The target is a DUF7673 domain-containing protein from Pseudomonadales.

Target sequence: MKTQTLTREEFIAQFIAKQEQERANCADMRKDPQACATVLWKLACGDTSGGRAASALLLSLWNNHFAANMRDVMGNLDIKHTEAVLGLLEHMGGGCWLERYLTQDQIVRVIDQWGEFHEVRRVRA

Starting nanobody, numbered sequentially along the chain: QVQLVESGGGLVQAGGSLRLSCAASGLAPFLGTMGWFRQAPGKEREFVAAITRDGNTKYADSVKGRFTISRDNSKNTQYLQMNSLKPEDTAVYYCAARWKSSFGTEEDYRYWGQGTQVTVSS

Co-folded model of the target and the binder:
């Protein structure tokens, strides 16, 4: 008796359902901008593609001397960290920026590792 | 952004002393390493000294024991105390800085001052 393999449609549905469960598991973190910043900061301290992505996001939210390409950011993060990005972004702007959630020493740590990768280069006018 | 401005250069007799200063502006509190390079006429620019945010220092062999680099983070200023000056120390001295707290090489320094002339007469 042969077991049936998943159809393409069944595989896609299971994949989507798994992603939705992973997002649901982030609900408490997602509502808490401090938790979101901390999660991203811990990743940014690592020497990985996710660390490079998280650091670009964090430094761009701290000072406009740094930039992030959002396709690169979201493309190099797993669901937990993309949910952290979204939760943090809901609280940015209008005079509220990253330093509300990270200390100067934490920001220095990210700059030391990644600042030279994310610095905006000025073109002479 | 960061702007670096040197001061303290001049003419001094061999055996004399000078103290160079480099004031940094803008995001200066976040700079990881500051240093000095020098270039004599007709020569390539060379490393002189550097200091990290935490106070670690590095010196070129030609200046060890004669030059002392220091950093005042409250003023975003670094200093180069140059003692026992020799005619071969004659050069334009450039303040330089980078984000990372590591000495690196010349091409790692993103920010540069305009330079200050030091002339040591025999």

Every structure and binding outcome here is computed, and nothing has been measured.

## Variant 1

Problem: With the starting nanobody as the reference, what does p.Leu27Asn + p.Lys100Arg do?

Solution: Predicted binding is much weaker. In the reference, binder Leu27 in CDR1 rests against target Asn63 and His65, while Lys100 in CDR3 makes a backbone hydrogen bond to target Glu116. Polar asparagine may replace leucine's packing poorly, but the variant has no reliable pose in which to check this.

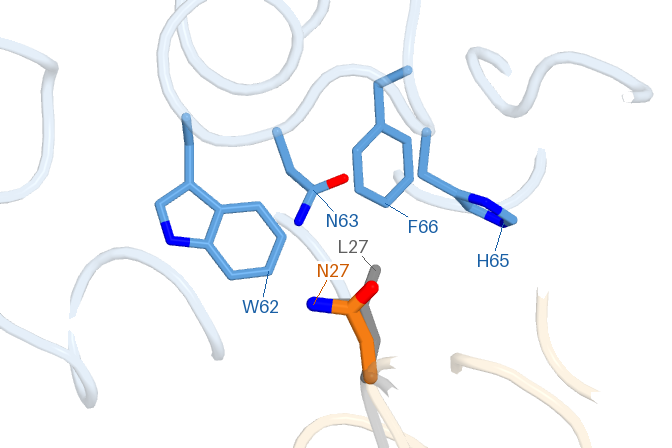
Close-up of p.Leu27Asn, with the old side chain gray, the new one orange, and target Trp62, Asn63, His65 and Phe66 blue. Here and below, any dashes link polar atoms that lie close in one sampled model; only those that persist from model to model count as bonds in the text.

## Variant 2

Problem: How does p.Leu27Phe + p.Asp108Pro compare with the reference?

Solution: The pair is predicted to be highly damaging, and no convincing complex emerges. Phenylalanine may be too bulky beside target Asn63 and His65. Binder Asp108 only grazes target Glu116, but proline restricts the backbone and could distort CDR3.

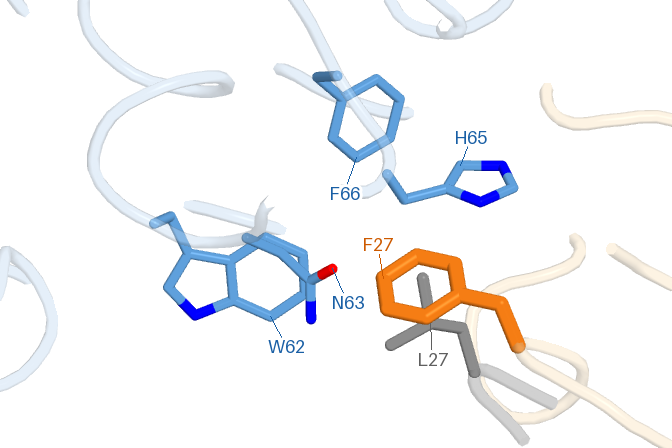
Binder p.Leu27Phe beside target Trp62, Asn63, His65 and Phe66.

## Variant 3

Problem: What follows from p.Leu27Ile + p.Lys100Arg?

Solution: These substitutions are expected to hurt greatly, leaving the binder's placement uncertain. Isoleucine keeps leucine's hydrophobicity but branches nearer the backbone, which may spoil the fit against target Asn63 and His65. Binder Arg100, shared with variant 1, could equally be responsible.

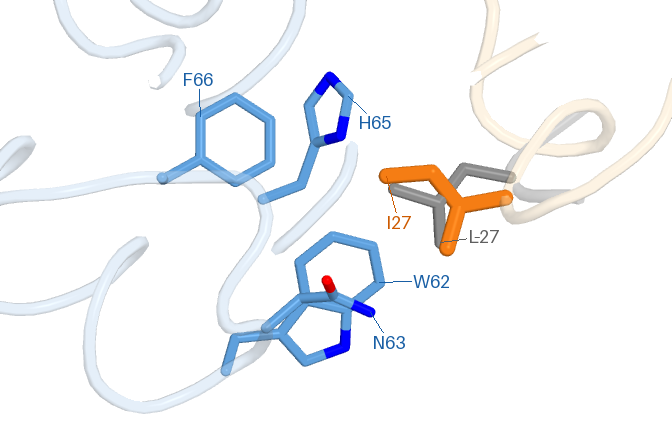
Binder p.Leu27Ile with target Trp62, Asn63, His65 and Phe66.

## Variant 4

Problem: What is the effect of p.Ser101Gln + p.Arg110Tyr in CDR3?

Solution: Predicted binding is far weaker. The backbone of binder Ser101 hydrogen-bonds to target Asp112, and binder Arg110 forms a salt bridge with target Glu119. Neutral tyrosine would ease repulsion from nearby target Arg121 but forfeit the bridge, possibly a poor trade. No dependable pose is available to confirm it.

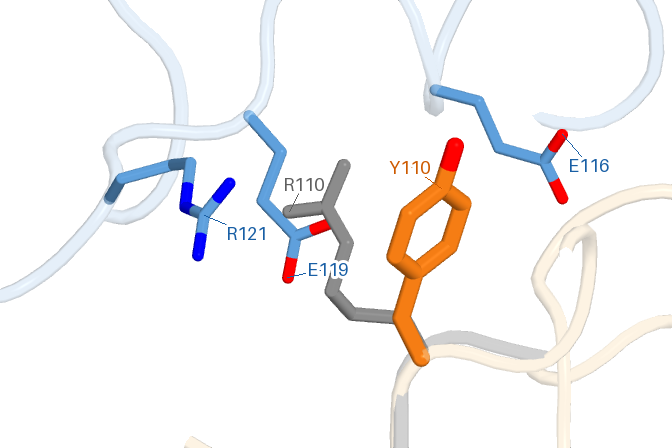
Binder p.Arg110Tyr, overlaid on the reference pose, with target Glu116, Glu119 and Arg121.

## Variant 5

Problem: How does p.Ala28Ser + p.Trp99Leu + p.Thr105Asn fare?

Solution: Predicted binding is stronger, and this becomes the reference. Like the tryptophan, binder Leu99 lies against target Phe66, Ile111, Glu116 and Glu119 and bonds to Glu116 through its backbone. It gives up target His65 and a hydrogen bond to Glu119, but reaches Gly115.

Elsewhere, binder Arg53 gains a salt bridge to target Asp112, while binder Leu27 and Tyr111 gain packing with target Phe66 and His65, respectively. The smaller leucine may let the loops settle closer, although the substitutions at 28 and 105, which make no lasting contact, could also contribute.

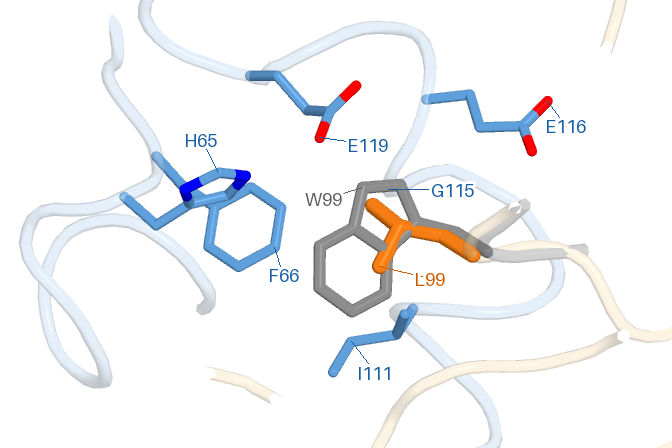
Binder p.Trp99Leu among target His65, Phe66, Ile111, Gly115, Glu116 and Glu119.

## Variant 6

Problem: What happens with p.Leu27Phe + p.Phe30Tyr + p.Arg98Lys?

Solution: The combination is predicted to be very damaging. Binder Phe27 keeps leucine's partners, while Tyr30 stays on target Trp62, Gln104, Val108 and Ile111 but loses Ile107. The clearer change is at target Glu116, which loses both its salt bridge to binder position 98 and its hydrogen bond to the Leu99 backbone. Lysine keeps the charge but may lack arginine's reach and geometry.

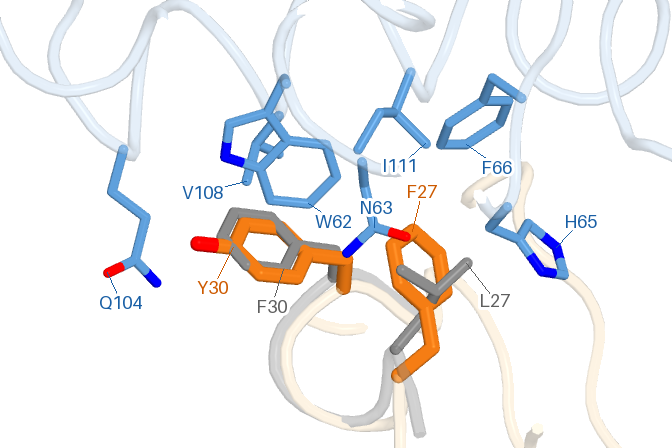
Binder p.Leu27Phe + p.Phe30Tyr with target Trp62, Asn63, His65, Phe66, Gln104, Val108 and Ile111.

## Variant 7

Problem: Where does p.Phe30Trp + p.Leu99Asn + p.Arg110Asp stand against the reference?

Solution: It is expected to hurt severely, and its docking is unresolved. Binder Trp30 may crowd the surface around target Ile111, Asn99 brings a polar amide to a largely hydrophobic site, and Asp110 would face target Glu119 with a like charge. Any of these could explain the loss.

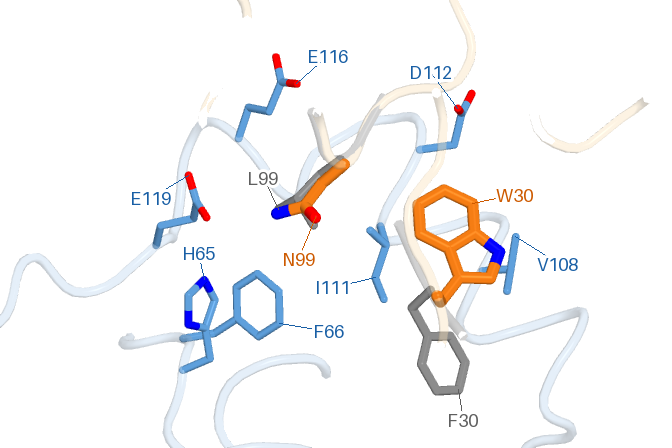
Binder p.Phe30Trp + p.Leu99Asn, overlaid on the reference pose, near target Phe66, Val108, Ile111 and Glu116.

## Variant 8

Problem: What does p.Pro29Ala + p.Leu99Tyr do?

Solution: Much weaker binding is predicted, with no trustworthy pose. Binder Pro29 has no stable target contact but may stiffen CDR1. Tyrosine may fit less well than Leu99 against target Phe66 and Ile111, though size alone is an incomplete explanation, since the larger tryptophan docks there in the starting design.

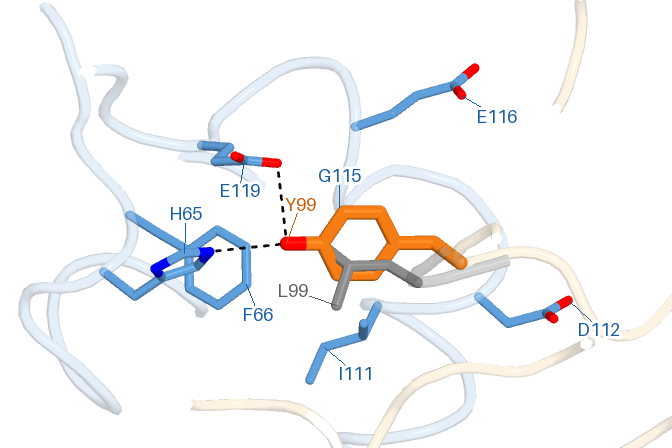
Binder p.Leu99Tyr near target Phe66, Ile111, Gly115, Glu116 and Glu119.

## Variant 9

Problem: How does the binder respond to p.Leu27Ile + p.Arg110Lys?

Solution: Predicted binding is weaker. Binder Ile27 loses leucine's hold on target Trp62, Asn63, His65 and Phe66, and Lys110 merely brushes target Glu116 and Glu119, without the salt bridge. Binder Phe30 also slips off target Ile107. Both substitutions preserve chemical class, suggesting that side-chain shape matters here.

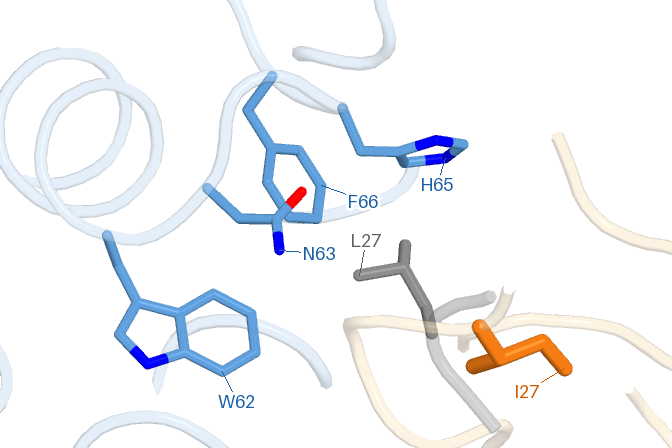
Binder p.Leu27Ile alongside target Trp62, Asn63, His65 and Phe66.

## Variant 10

Problem: What comes of p.Pro29Met + p.Thr52Asn?

Solution: The pair is expected to help and is carried into the reference. Binder Met29 only skims target Gln104, and position 52 still has no steady partner. The gains lie in CDR3: Lys100 hydrogen-bonds to the backbone of target Gln113 and leans on Glu116, while binder Ser101 adds a hydrogen bond to target Asp112.

Binder Leu27 and Phe30 lose target Phe66 and Ile107, respectively. Removing proline may let the binder reseat itself, but neither substitution is tested alone.

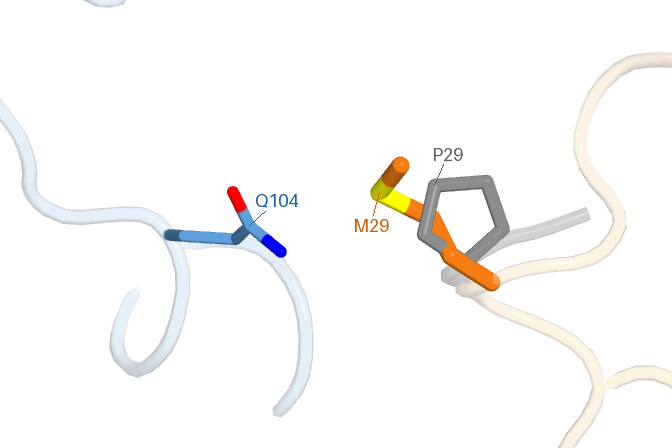
Binder p.Pro29Met with target Gln104.

## Variant 11

Problem: What is the outcome of p.Phe30Ile + p.Arg53Lys?

Solution: This is predicted to be damaging. Binder Ile30 retains target Val108 but loses Trp62, Gln104 and Ile111. In CDR2, Lys53 also touches target Val108 but lacks arginine's salt bridge to Asp112. New contacts from binder Ser28 and Met29 around target Asn63 apparently do not compensate.

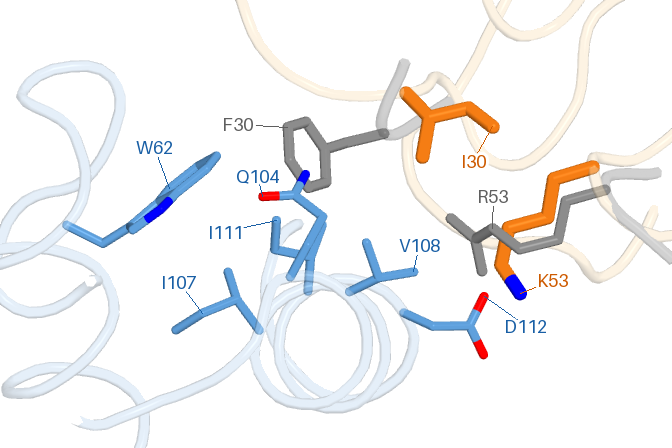
Binder p.Phe30Ile + p.Arg53Lys with target Trp62, Gln104, Ile107, Val108, Ile111 and Asp112.

## Variant 12

Problem: What is the outcome of p.Phe30Ile + p.Asn56Asp?

Solution: This is predicted to be advantageous and becomes the reference. Binder Ile30 keeps target Trp62 and Ile111 and exchanges Gln104 and Val108 for His65 and Phe66. Binder Met29 now packs against target Trp62 and Gln104, perhaps using space the phenyl ring vacates, while binder Asp56 makes no persistent contact.

The same isoleucine appears in variant 11, so its effect seems to depend on context. Keeping binder Arg53 may be the difference, though an indirect benefit from Asp56 is also possible.

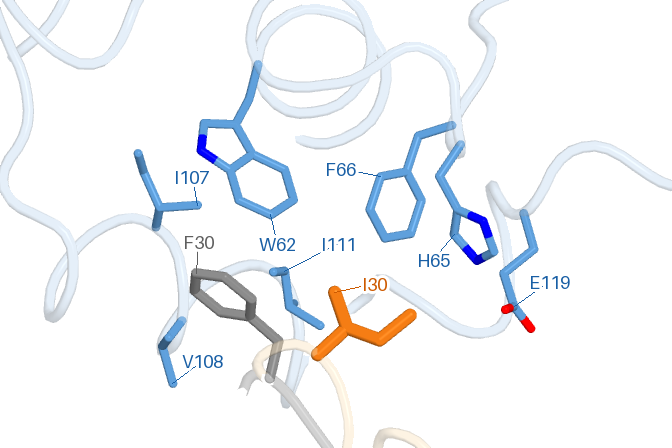
Binder p.Phe30Ile among target Trp62, His65, Phe66, Val108 and Ile111.

## Variant 13

Problem: How does p.Thr33Ala + p.Asp54Thr compare?

Solution: The pair is predicted to be tolerated, with essentially no change, and the reference stays. Neither binder position steadily engages the target before or after, which fits a neutral result.

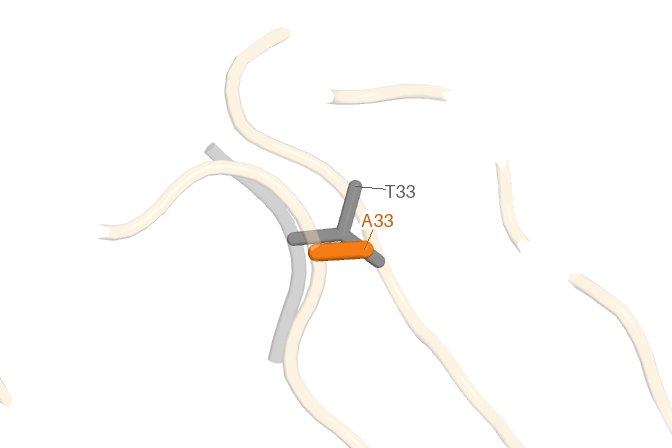
Binder p.Thr33Ala, with no target residue near enough to draw.

## Variant 14

Problem: What follows from p.Thr33Ala + p.Ser102Asp + p.Glu107Asp?

Solution: Predicted binding is far weaker. None of these positions holds the target directly, yet binder Leu27 loses target Trp62 and Asn63, and binder Met29 trades target Trp62 for Phe66. Altered loop shape, or extra negative charge facing an acidic surface, might be responsible.

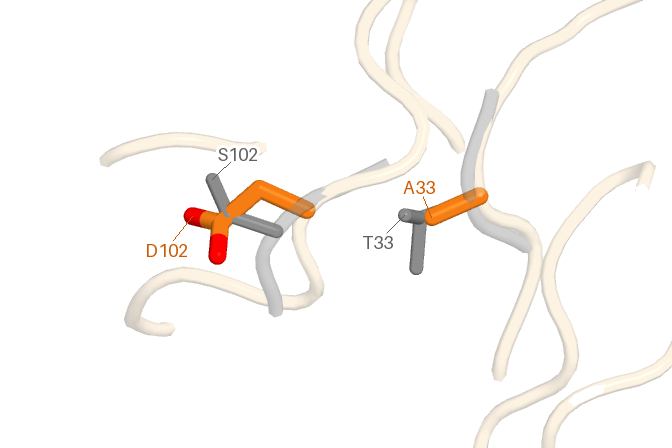
Binder p.Thr33Ala + p.Ser102Asp, with no target residue in drawing range.

## Variant 15

Problem: What happens with p.Arg98Gln + p.Leu99Gly + p.Tyr111Asp?

Solution: The set is expected to hurt badly, and no credible pose is found. Binder Gln98 cannot form a salt bridge with target Glu116, and Gly99 has no side chain to cover target Phe66 and Ile111. Binder Tyr111 hydrogen-bonds to target His65 and Glu119, whereas aspartate is probably too short and may repel the glutamate.

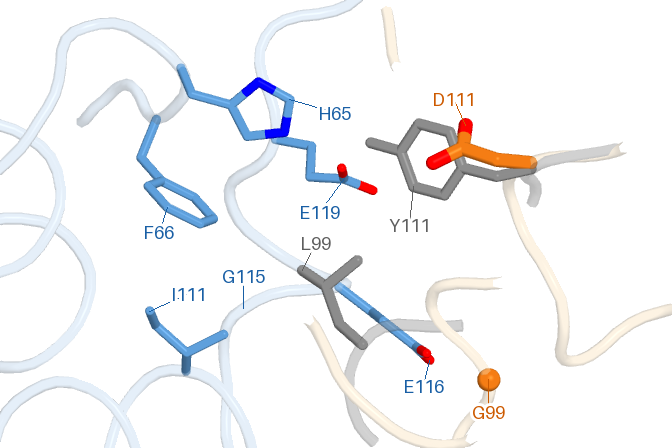
Binder p.Leu99Gly + p.Tyr111Asp, overlaid on the reference pose, with target His65, Phe66, Ile111, Glu116 and Glu119.

## Variant 16

Problem: How does p.Leu27Lys + p.Ser101Asn + p.Arg110Lys fare?

Solution: It is predicted to be severely damaging, with no settled binding mode. Binder Lys27 puts a charge where leucine meets target Trp62, Asn63 and His65. Binder Asn101 may disturb serine's hydrogen bonds to target Asp112, and Lys110 may miss the bridge to target Glu119, as in variant 9.

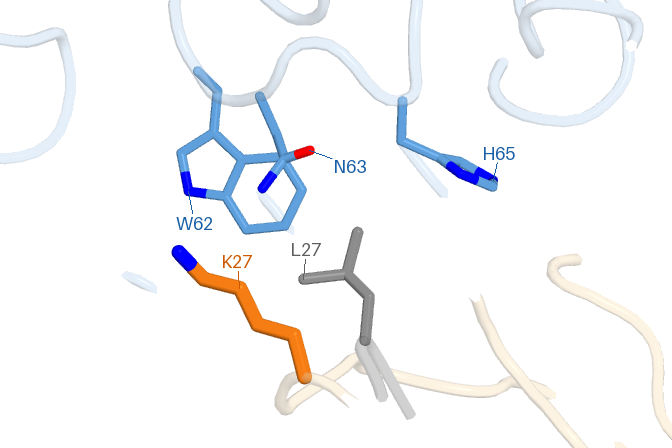
Binder p.Leu27Lys, overlaid on the reference pose, beside target Trp62, Asn63 and His65.

## Variant 17

Problem: What does p.Thr33Ala + p.Glu107Asp do?

Solution: Predicted binding is much weaker. The contacts do not explain this, since neither position has a steady target partner. Binder Asp102 from variant 14 is evidently unnecessary for a large loss, and Ala33 is tolerated in variant 13. Suspicion therefore falls on shortening binder Glu107, alone or together with Ala33.

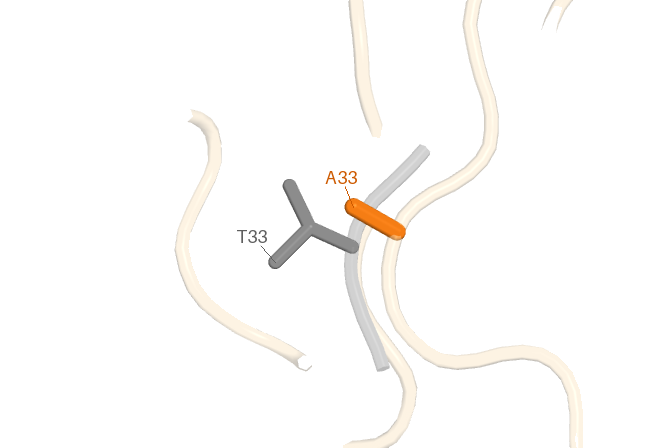
Binder p.Thr33Ala, with no target residue close enough to show.

## What the predictions favor

The best design is variant 12, with far stronger predicted binding than the start and a moderately confident interface. It carries p.Ala28Ser + p.Pro29Met + p.Phe30Ile + p.Thr52Asn + p.Asn56Asp + p.Trp99Leu + p.Thr105Asn.

Final sequence: QVQLVESGGGLVQAGGSLRLSCAASGLSMILGTMGWFRQAPGKEREFVAAINRDGDTKYADSVKGRFTISRDNSKNTQYLQMNSLKPEDTAVYYCAARLKSSFGNEEDYRYWGQGTQVTVSS

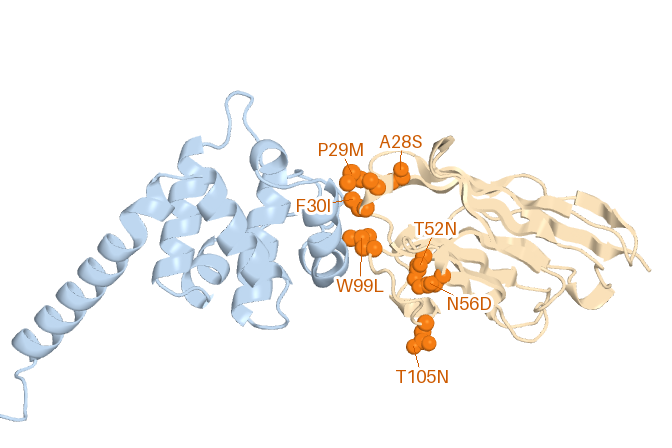
The whole final complex, with the target pale blue, the binder pale orange and side chains that differ from the start as orange spheres.

The predictions favor medium-sized hydrophobic side chains over the target patch around Trp62, His65, Phe66 and Ile111, supplied by binder Leu27, Met29, Ile30 and Leu99. They also favor arginines at binder positions 53, 98 and 110, paired with target Asp112, Glu116 and Glu119, respectively. Hydrogen bonds complete the interface, from binder Lys100 and Ser101 to the target helix bearing Asp112, Gln113 and Glu116, and from binder Tyr111 to target His65 and Glu119.

Because every substitution comes in a combination, the warnings are inferences. On the binder, the predictions disfavor replacing Leu27, exchanging the bridging arginines even for lysine, and placing glycine, asparagine or tyrosine at 99. They also favor keeping binder Glu107, although it has no steady contact with the target.